The target is a zinc ribbon domain-containing protein from *Enterococcus pallens*, and the sequence shown may be only one domain of it. Zinc ribbons are small folds that typically hold a zinc ion through cysteines. The binder is a 75-residue minibinder.

Target sequence: MKMKQCIACGMPMERPEDHAQGDINKSYCLYCAAPDGRMQTYEEKRKDLIEFVIRTQGIDEGAAVGVVETMMKDLPAWREGATMTDLQHLPNVGKVLAEHLNAIGIKSYEDLINMGTESVFLKIRIQRDAGACLNMLYGIEGAIQGIPKKQLAAERKKQLVDFYQNLEH

Starting binder sequence: GKRLRRKLRRLIKRVKKLLKRNNISFEDFGSFAAINFAFFTEENIDEFDDETLQRLIVYLERIERALERIEEERQ

Backbone model:
Amino acid sequence: MKMKQCIACGMPMERPEDHAQGDINKSYCLYCAAPDGRMQTYEEKRKDLIEFVIRTQGIDEGAAVGVVETMMKDLPAWREGATMTDLQHLPNVGKVLAEHLNAIGIKSYEDLINMGTESVFLKIRIQRDAGACLNMLYGIEGAIQGIPKKQLAAERKKQLVDFYQNLEH
Amino acid sequence: GKRLRRKLRRLIKRVKKLLKRNNISFEDFGSFAAINFAFFTEENIDEFDDETLQRLIVYLERIERALERIEEERQ
């Protein structure tokens, strides 16, 4: 698929308004945002999806719970390890990047997704490593999405390149 | 409202046509599409509130565009 997908529900996000608060730096969609704009917790999203599935598909609660829990465990936001505080378990995150993330206050995957790729990179570049390069920017995005940086969608890569080039001016 | 229900019904028809034409199932889009549309019954549409209708429309529009891209790549 050539479009970026919501890390919390898998919805393709094509336009800025598909993202939480219309913010393309958010890797979760408008339906997975809490009223204050942060990503919903597991229990908030699970309850929402169960209610939505029951309402739209006319199946009983037990069946809805089963399908929703099966779906959620395979998404980046909810897969095993998403609550770990050891950032090196994330794709693309080695010792150096993990140290930079910790130094700017990113202690968990949740911290990472709430701040977002561009903001995290900018903070690292300003506060830790003025030489931070495009490859690190890709690495952070892939970590949030739960994929190797080489697998980033072309449209997302272009957005990140545009962001990076504007920083060079 | 009545406008959103009509829009949703038309969109469902277009998506089903694209799926059939390309020999693709909702399950091919992963758990999101499979869960939201594998068991979908159109009989309940008249009972959906506008928020539910709009959410379904957004989901299906994104699926439709993804199917269109797949079809273009196969040509």
């Amino acid at each position: 698929m050539k479009m970026k997908q919501c890390i919390a529900c898998g919805m393709p996000m094509e336009r800025p308004e598909d993202h939480a608060q219309g913010d393309i730096n958010k890797s979760y969609c408008l339906y997975c945002a809490a009223p204050d704009g942060r990503m919903q917790t597991y229990e908030e999203k699970r309850k929402d999806l169960i209610e939505f599935v029951i309402r739209t598909q006319g199946i009983d609660e037990g069946a809805a719970v089963g399908v929703v829990e099966t779906m959620m465990k395979d998404l980046p936001a909810w897969r095993e390890g998403a609550t770990m505080t050891d950032l090196q378990h994330l794709p693309n995150v080695g010792k150096v990047l993990a140290e930079h993330l910790n130094a700017i206050g990113i202690k968990s995957y949740e911290d990472l997704i709430n701040m977002g790729t561009e903001s995290v990179f900018l903070k690292i570049r300003i506060q830790r490593d003025a030489g931070a390069c495009l490859n690190m920017l890709y690495g952070i995005e892939g970590a949030i999405q739960g994929i190797p940086k080489k697998q980033l969608a072309a449209e997302r890569k272009k957005q990140l390149v545009d962001f990076y080039q504007n920083l060079e001016h | 409202g009545k406008r959103l229900r009509r829009k949703l019904r038309r969109l469902i028809k277009r998506v089903k046509k694209l799926l059939k034409r390309n020999n693709i199932s909702f399950e091919d889009f992963g758990s999101f599409a499979a869960i939201n549309f594998a068991f979908f019954t159109e009989e309940n549409i008249d009972e959906f509130d506008d928020e539910t209708l709009q959410r379904l429309i957004v989901y299906l529009e994104r699926i439709e565009r993804a199917l269109e891209r797949i079809e273009e790549e196969r040509q």

The site on the target combines loop residues, including M1, M3, C9, M11, P12, E14, R15 and Y31, with helical ones, including D18, K45, D48, F52, R55, T56, V67 and M71. It therefore offers greasy patches beside charges of both signs. The starting binder met it mainly with two helices. From helix 2, F32 lay against C9, G10 and M11, and I35 against M71. The long helix 4 supplied L56, V58 and Y59 for greasy contact, and R55, R62, R65, R69 and E73 for charge pairing.

Everything here is computed, not measured: complexes were predicted, and binding was judged from those models and how well their interfaces scored. Each design was compared with the baseline, the best design so far, which at first was the starting binder.

### Design 1: T52Y

For the T52Y variant, the predicted strength of binding shrank by a large margin, so the baseline stayed as it was. T52 sits on helix 4 of the binder, where its small polar side chain hydrogen-bonded to the target's R55. The model gave no reliable placement for Y52, so its new contacts are unknown. Tyrosine is much bulkier than threonine, and a likely reason for the drop is that this spot had little room for the extra size.

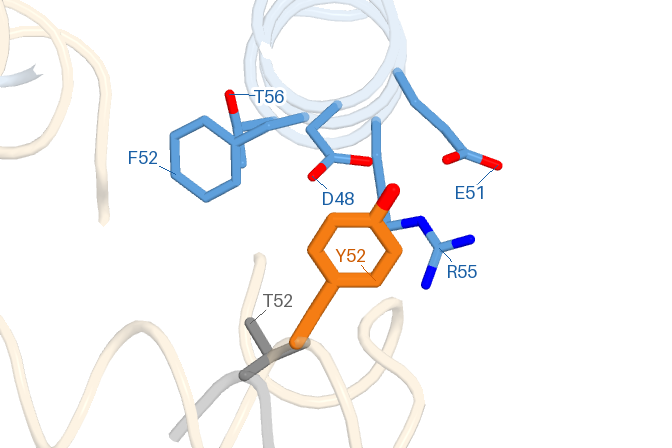
T52Y in close-up, with the old side chain in gray, the new one in orange and the target's D48, E51, F52, R55 and T56 in blue. Each close-up shows one of several predicted models, with close polar atoms joined by dashes; only those that persist from model to model count as bonds in the text.

### Design 2: E73Y

With E73Y in place, the target was predicted to be engaged far worse than by the baseline, which was kept. E73 lies near the end of helix 4, and its negative charge formed a salt bridge with the target's K2. Tyrosine is neutral and cannot replace that pairing, which may be part of the cost. The position of Y73 was not predicted with confidence, so nothing firmer can be said.

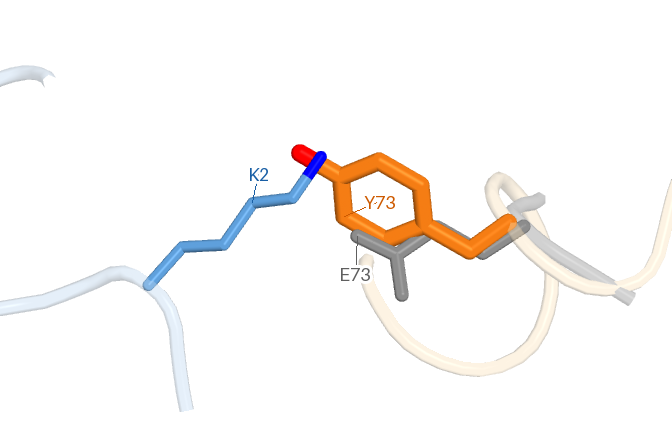
E73Y in close-up, with the variant laid onto the earlier design's pose beside the target's K2.

### Design 3: R62K

When introduced into this binder, R62K was predicted to impair binding severely, and the baseline did not change. On helix 4, R62 rested against the target's P12 and D18 and formed a salt bridge with D18. Lysine keeps the positive charge, so charge alone does not account for the result. The lysine had no dependable modelled position, and the contacts leave the size of the loss unexplained.

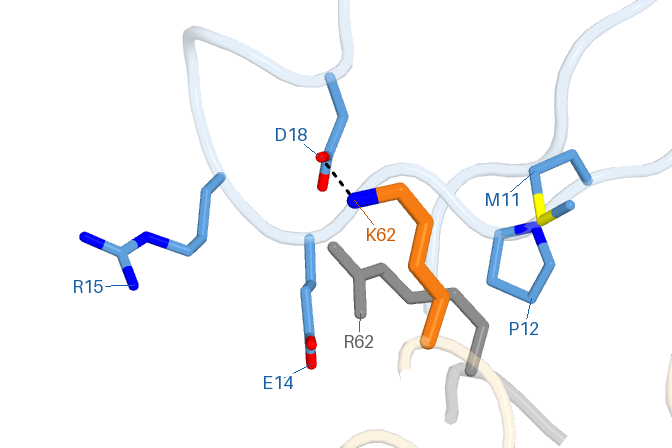
R62K in close-up, with the target's M11, P12, E14, R15 and D18.

### Design 4: F29N and R62K

This design repeated R62K and added F29N. Here's my read on the pair: probably a large loss in affinity, by prediction, so the baseline stood. F29, in a loop of the binder, had covered the target's M1, and asparagine would offer that greasy methionine a polar partner instead. Still, R62K had already fared far worse alone, so this result does not show what F29N contributed. Neither new side chain was placed confidently.

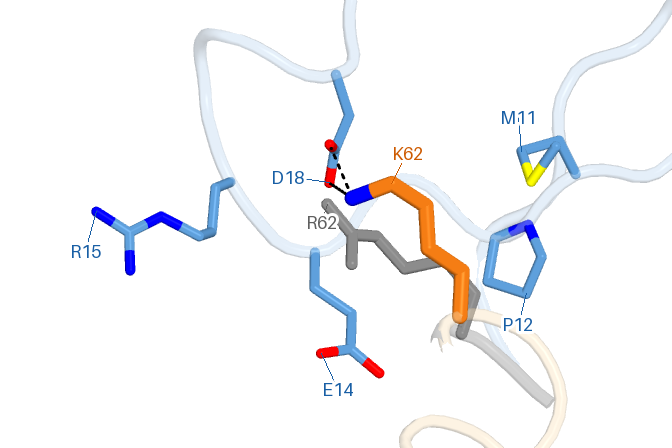
The R62K position in close-up, with the target's M11, P12, E14, R15 and D18.

### Design 5: F32R and F48M

Two substitutions came together here, F32R on helix 2 and F48M in a loop. For this double variant, the predicted strength of binding shrank plainly, though less drastically than in the designs before it. The baseline was retained. F32 had lain against the target's C9, G10 and M11, while F48 touched T56. Arginine puts a charge where an aromatic ring had been, whereas methionine stays greasy. Neither replacement had a trustworthy pose, and the pair alone cannot say which one mattered.

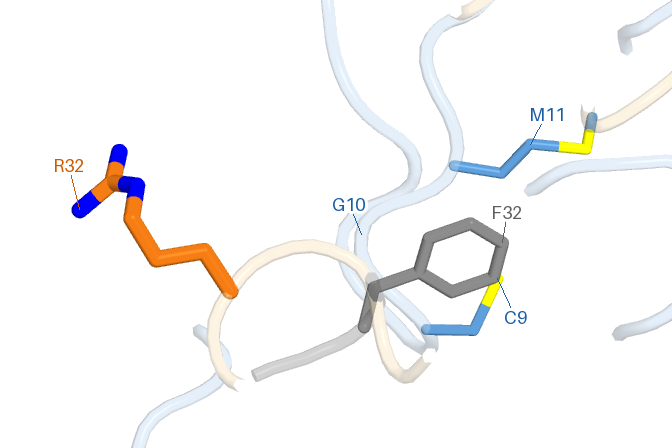
F32R in close-up, with the variant laid onto the earlier design's pose near the target's C9, G10 and M11.

### Design 6: S31N and R55W

This design joined S31N on helix 2 to R55W on helix 4. With both in place, the target was predicted to be engaged far worse than by the baseline, which carried on unchanged. S31 made only marginal contact with the target's M71 and D74. The binder's R55 did more: it lay along Y31 and F52 and formed a salt bridge with D48, although the target's K45 and R55 brought like charge close by. Tryptophan could not keep the salt bridge, a plausible contributor to the loss. The two effects were not separated, and both new residues were poorly resolved in the model.

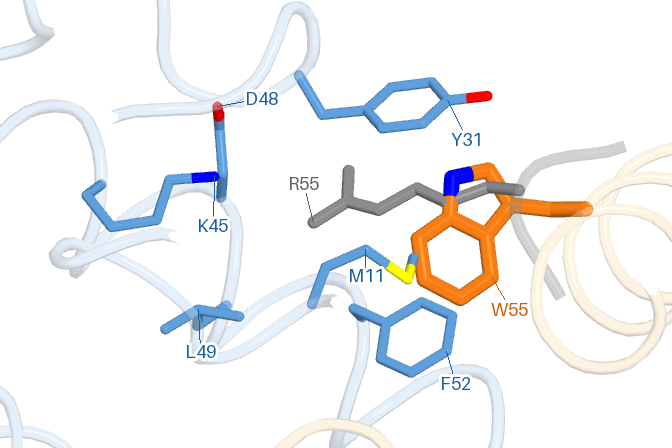
R55W in close-up, with the target's M11, Y31, K45, D48, L49 and F52.

### Design 7: F32R

When introduced into this binder by itself, F32R was predicted to impair binding plainly, and the baseline remained in force. This is the same helix 2 substitution seen earlier beside F48M, so it was enough to cause a loss without its partner. The likely reason is polarity: a charged side chain replaced a greasy ring that had been lying against C9, G10 and M11. Where R32 would go instead was not clear from the model.

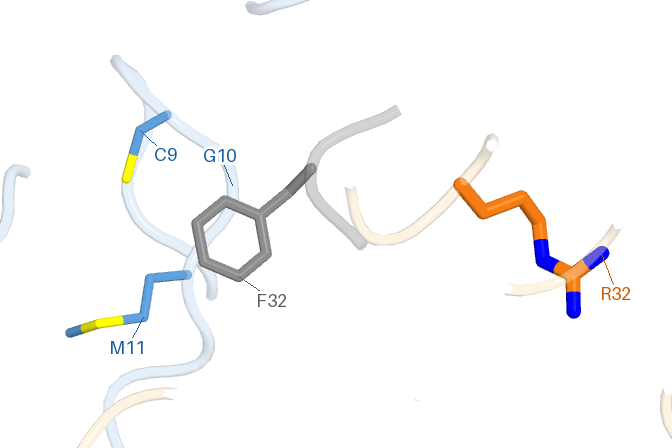
F32R as a single substitution, with the variant laid onto the earlier design's pose near the target's C9, G10 and M11.

### Design 8: F40W and F48H

Here F40W and F48H, both in loops of the binder, were made together. Here's my read on the pair: probably a large loss in affinity, as modelled, and the baseline was not replaced. F40 only grazed the target's T56 and Q57, while F48 had a fuller contact with T56. Histidine is smaller and more polar than phenylalanine, which may have weakened that contact. Tryptophan's part is unknown, since the substitutions were not tested apart and neither was confidently positioned.

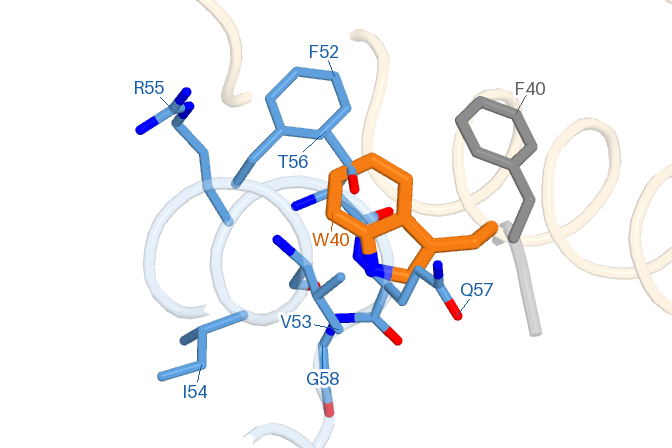
F40W in close-up, with the variant laid onto the earlier design's pose near the target's F52, V53, I54, R55, T56, Q57 and G58.

### Design 9: E73A

For the E73A variant, the predicted strength of binding shrank greatly, leaving the baseline in place. This was a second look at the helix 4 residue that paired with the target's K2. Alanine is small and neutral, tyrosine large and neutral, and both fared far worse. What they share is the missing negative charge, so losing the K2 salt bridge is a reasonable inference for both. The pose around A73 was again uncertain.

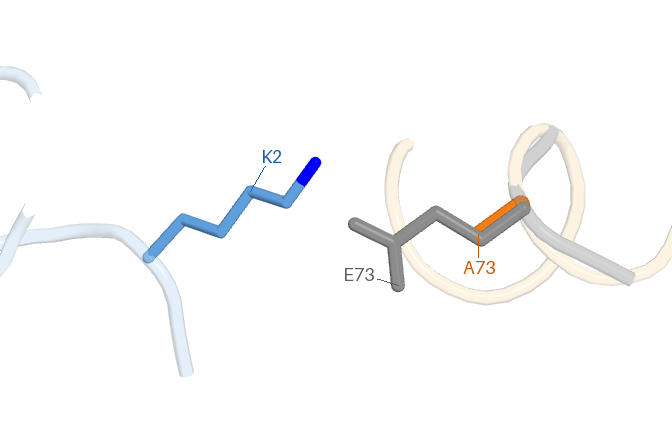
E73A in close-up, with the variant laid onto the earlier design's pose beside the target's K2.

### Design 10: N44T

With N44T in place, the target was predicted to be engaged far worse than by the baseline, so the substitution was dropped. N44 sits on helix 3 and had only a faint contact with the target's G58. Asparagine and threonine are both polar and fairly small. So slight a contact does not explain so large a drop, and the model gave no firm position for T44.

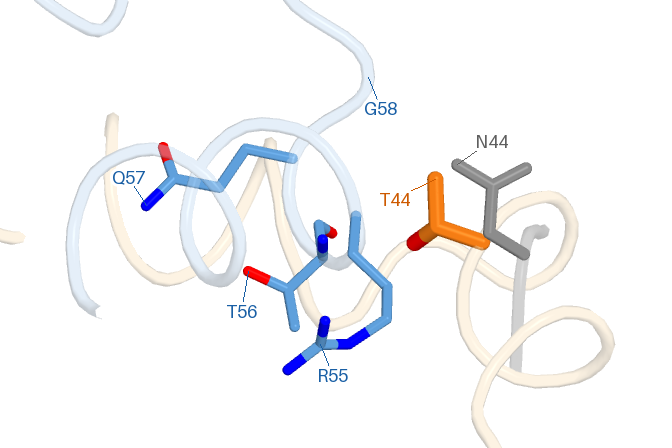
N44T in close-up, with the variant laid onto the earlier design's pose near the target's R55, T56, Q57 and G58.

### Design 11: I35T and L56Q

This design combined I35T on helix 2 with L56Q on helix 4. When introduced into this binder together, they were predicted to impair binding severely, and the baseline was kept. I35 had lain against the target's M71, and L56 against F52 and T56. Both substitutions exchanged a greasy side chain for a more polar one, a likely reason for the loss. How the damage was shared is unknown, as neither residue was reliably placed.

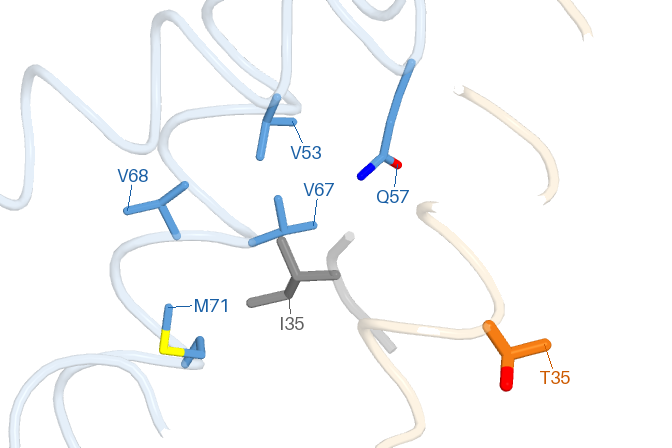
I35T in close-up, with the variant laid onto the earlier design's pose near the target's V53, Q57, V67, V68 and M71.

### Design 12: R62M

Here's my read on R62M: probably a large gain in affinity, by prediction, and this design became the new baseline. M62 kept the contacts with P12 and D18 and added M11, while giving up the salt bridge with D18. A flexible, uncharged side chain plausibly suits the greasy M11 and P12 better than a charged one. The whole pose also shifted. I24 now met M1, and F29 reached M3 and P12, while F32 let go of C9 and G10. The gain therefore cannot be assigned to the contacts of M62 alone.

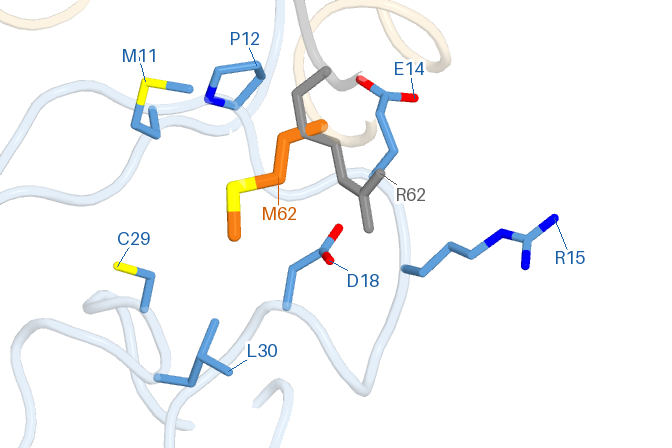
R62M in close-up, with the target's M11, P12, E14, R15, D18, C29 and L30.

### Design 13: R55V

For the R55V variant, the predicted strength of binding persisted at about the same level. That was no improvement, so the R62M design remained the baseline. V55 still lay against the target's Y31 and F52, but it could no longer form the salt bridge with D48. It also removed a positive charge from beside K45 and the target's own R55. These two charge effects may roughly have offset each other. Elsewhere, L56 lost its contact with T56.

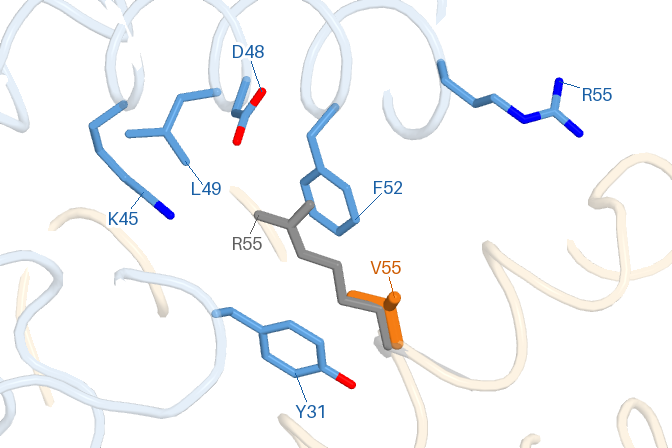
R55V in close-up, with the target's Y31, K45, D48, L49, F52 and R55.

### Design 14: T52D and R65Y

This design made two helix 4 substitutions at once, T52D and R65Y. With them in place, the target was predicted to be engaged plainly better than by the baseline, and the pair was carried forward. D52 replaced a hydrogen bond to the target's R55 with a salt bridge, and also touched F52 and T56. Y65 kept contact with R15 but gave up E14 and the salt bridge R65 had made with D18. Opposite charges at D52 and R55 offer a likely reason for the gain, though the two substitutions were never tested separately. On helix 2, F32 regained C9 and I35 reached V53. N36 exchanged its hydrogen bond to T56 for one from its backbone to Q57.

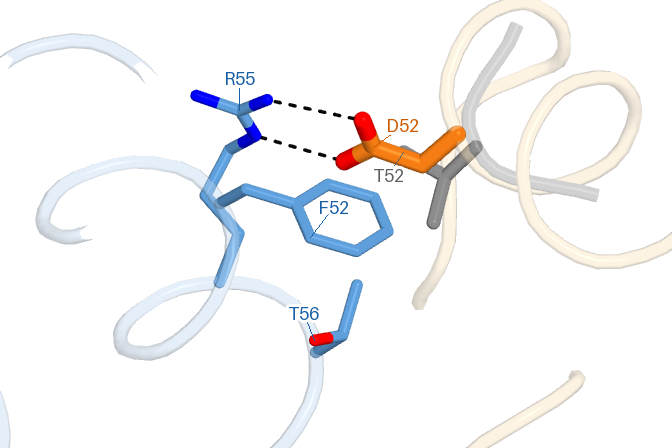
T52D in close-up, with the target's F52, R55 and T56.

### Design 15: A33L

When introduced into this binder, A33L was predicted to impair binding severely, so the baseline stayed with the previous design. A33, on helix 2, had made only slight contact with the target's M11, and L33 found no lasting contact of its own. Its neighbours lost ground: F32 came away from C9 and F52, and I35 from V53. The bulkier leucine may have disturbed how this helix sat on the target.

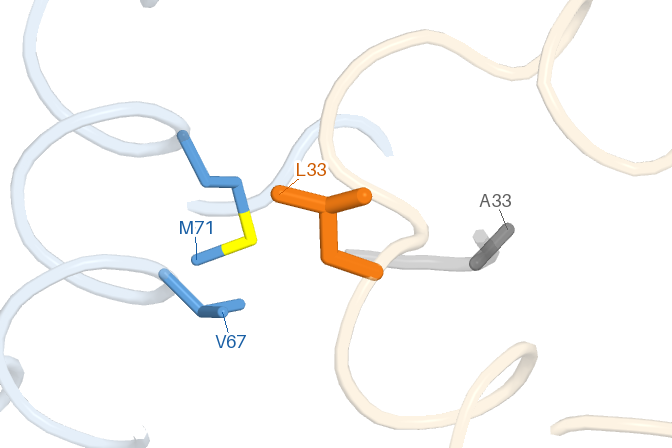
A33L in close-up, with the old binder laid onto the new pose near the target's V67 and M71.

### The best design and what the target wants

The best design overall carried R62M, T52D and R65Y, and was predicted to bind far better than the starting binder.

Final binder sequence: GKRLRRKLRRLIKRVKKLLKRNNISFEDFGSFAAINFAFFTEENIDEFDDEDLQRLIVYLEMIEYALERIEEERQ

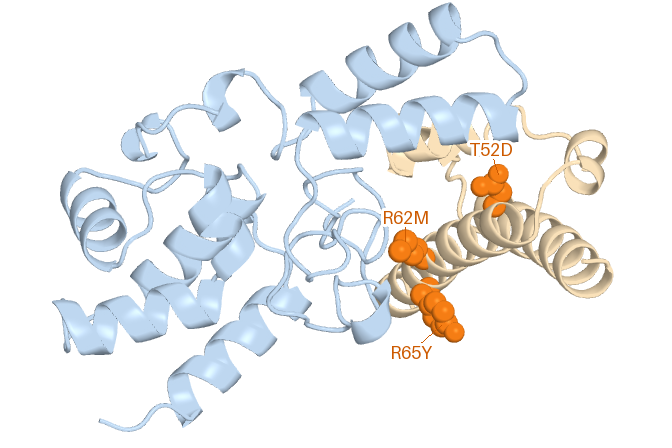
The whole final complex, with the target in pale blue, the binder in pale orange and the side chains that differ from the start as orange spheres.

The predictions favor a greasy core on helix 2. In the final model, F32 met C9, M11, L49, F52 and M71, while I35 met V53, V67 and M71. A charge at position 32 was costly even by itself. Polar replacements at 35 and 56 did badly together, so keeping both greasy is sensible but less firmly supported. Position 33 seems to want a small residue.

On helix 4, position 62 favors a flexible, uncharged side chain against M11 and P12; methionine did far better than arginine, and lysine far worse. Position 52 appears to suit an acid facing the target's R55, though aspartate was tested only alongside R65Y, while bulky tyrosine did badly there. At position 55, arginine and valine looked about equal, and tryptophan failed only in company with S31N.

An acid at position 73 is the safer choice, since both neutral replacements fared far worse, although its K2 contact is not among those in the final model. N44 is also best left alone, for reasons the contacts do not reveal. F29 and F48 still touched the target in the final model, but their substitutions came only in pairs, so what those positions need remains open.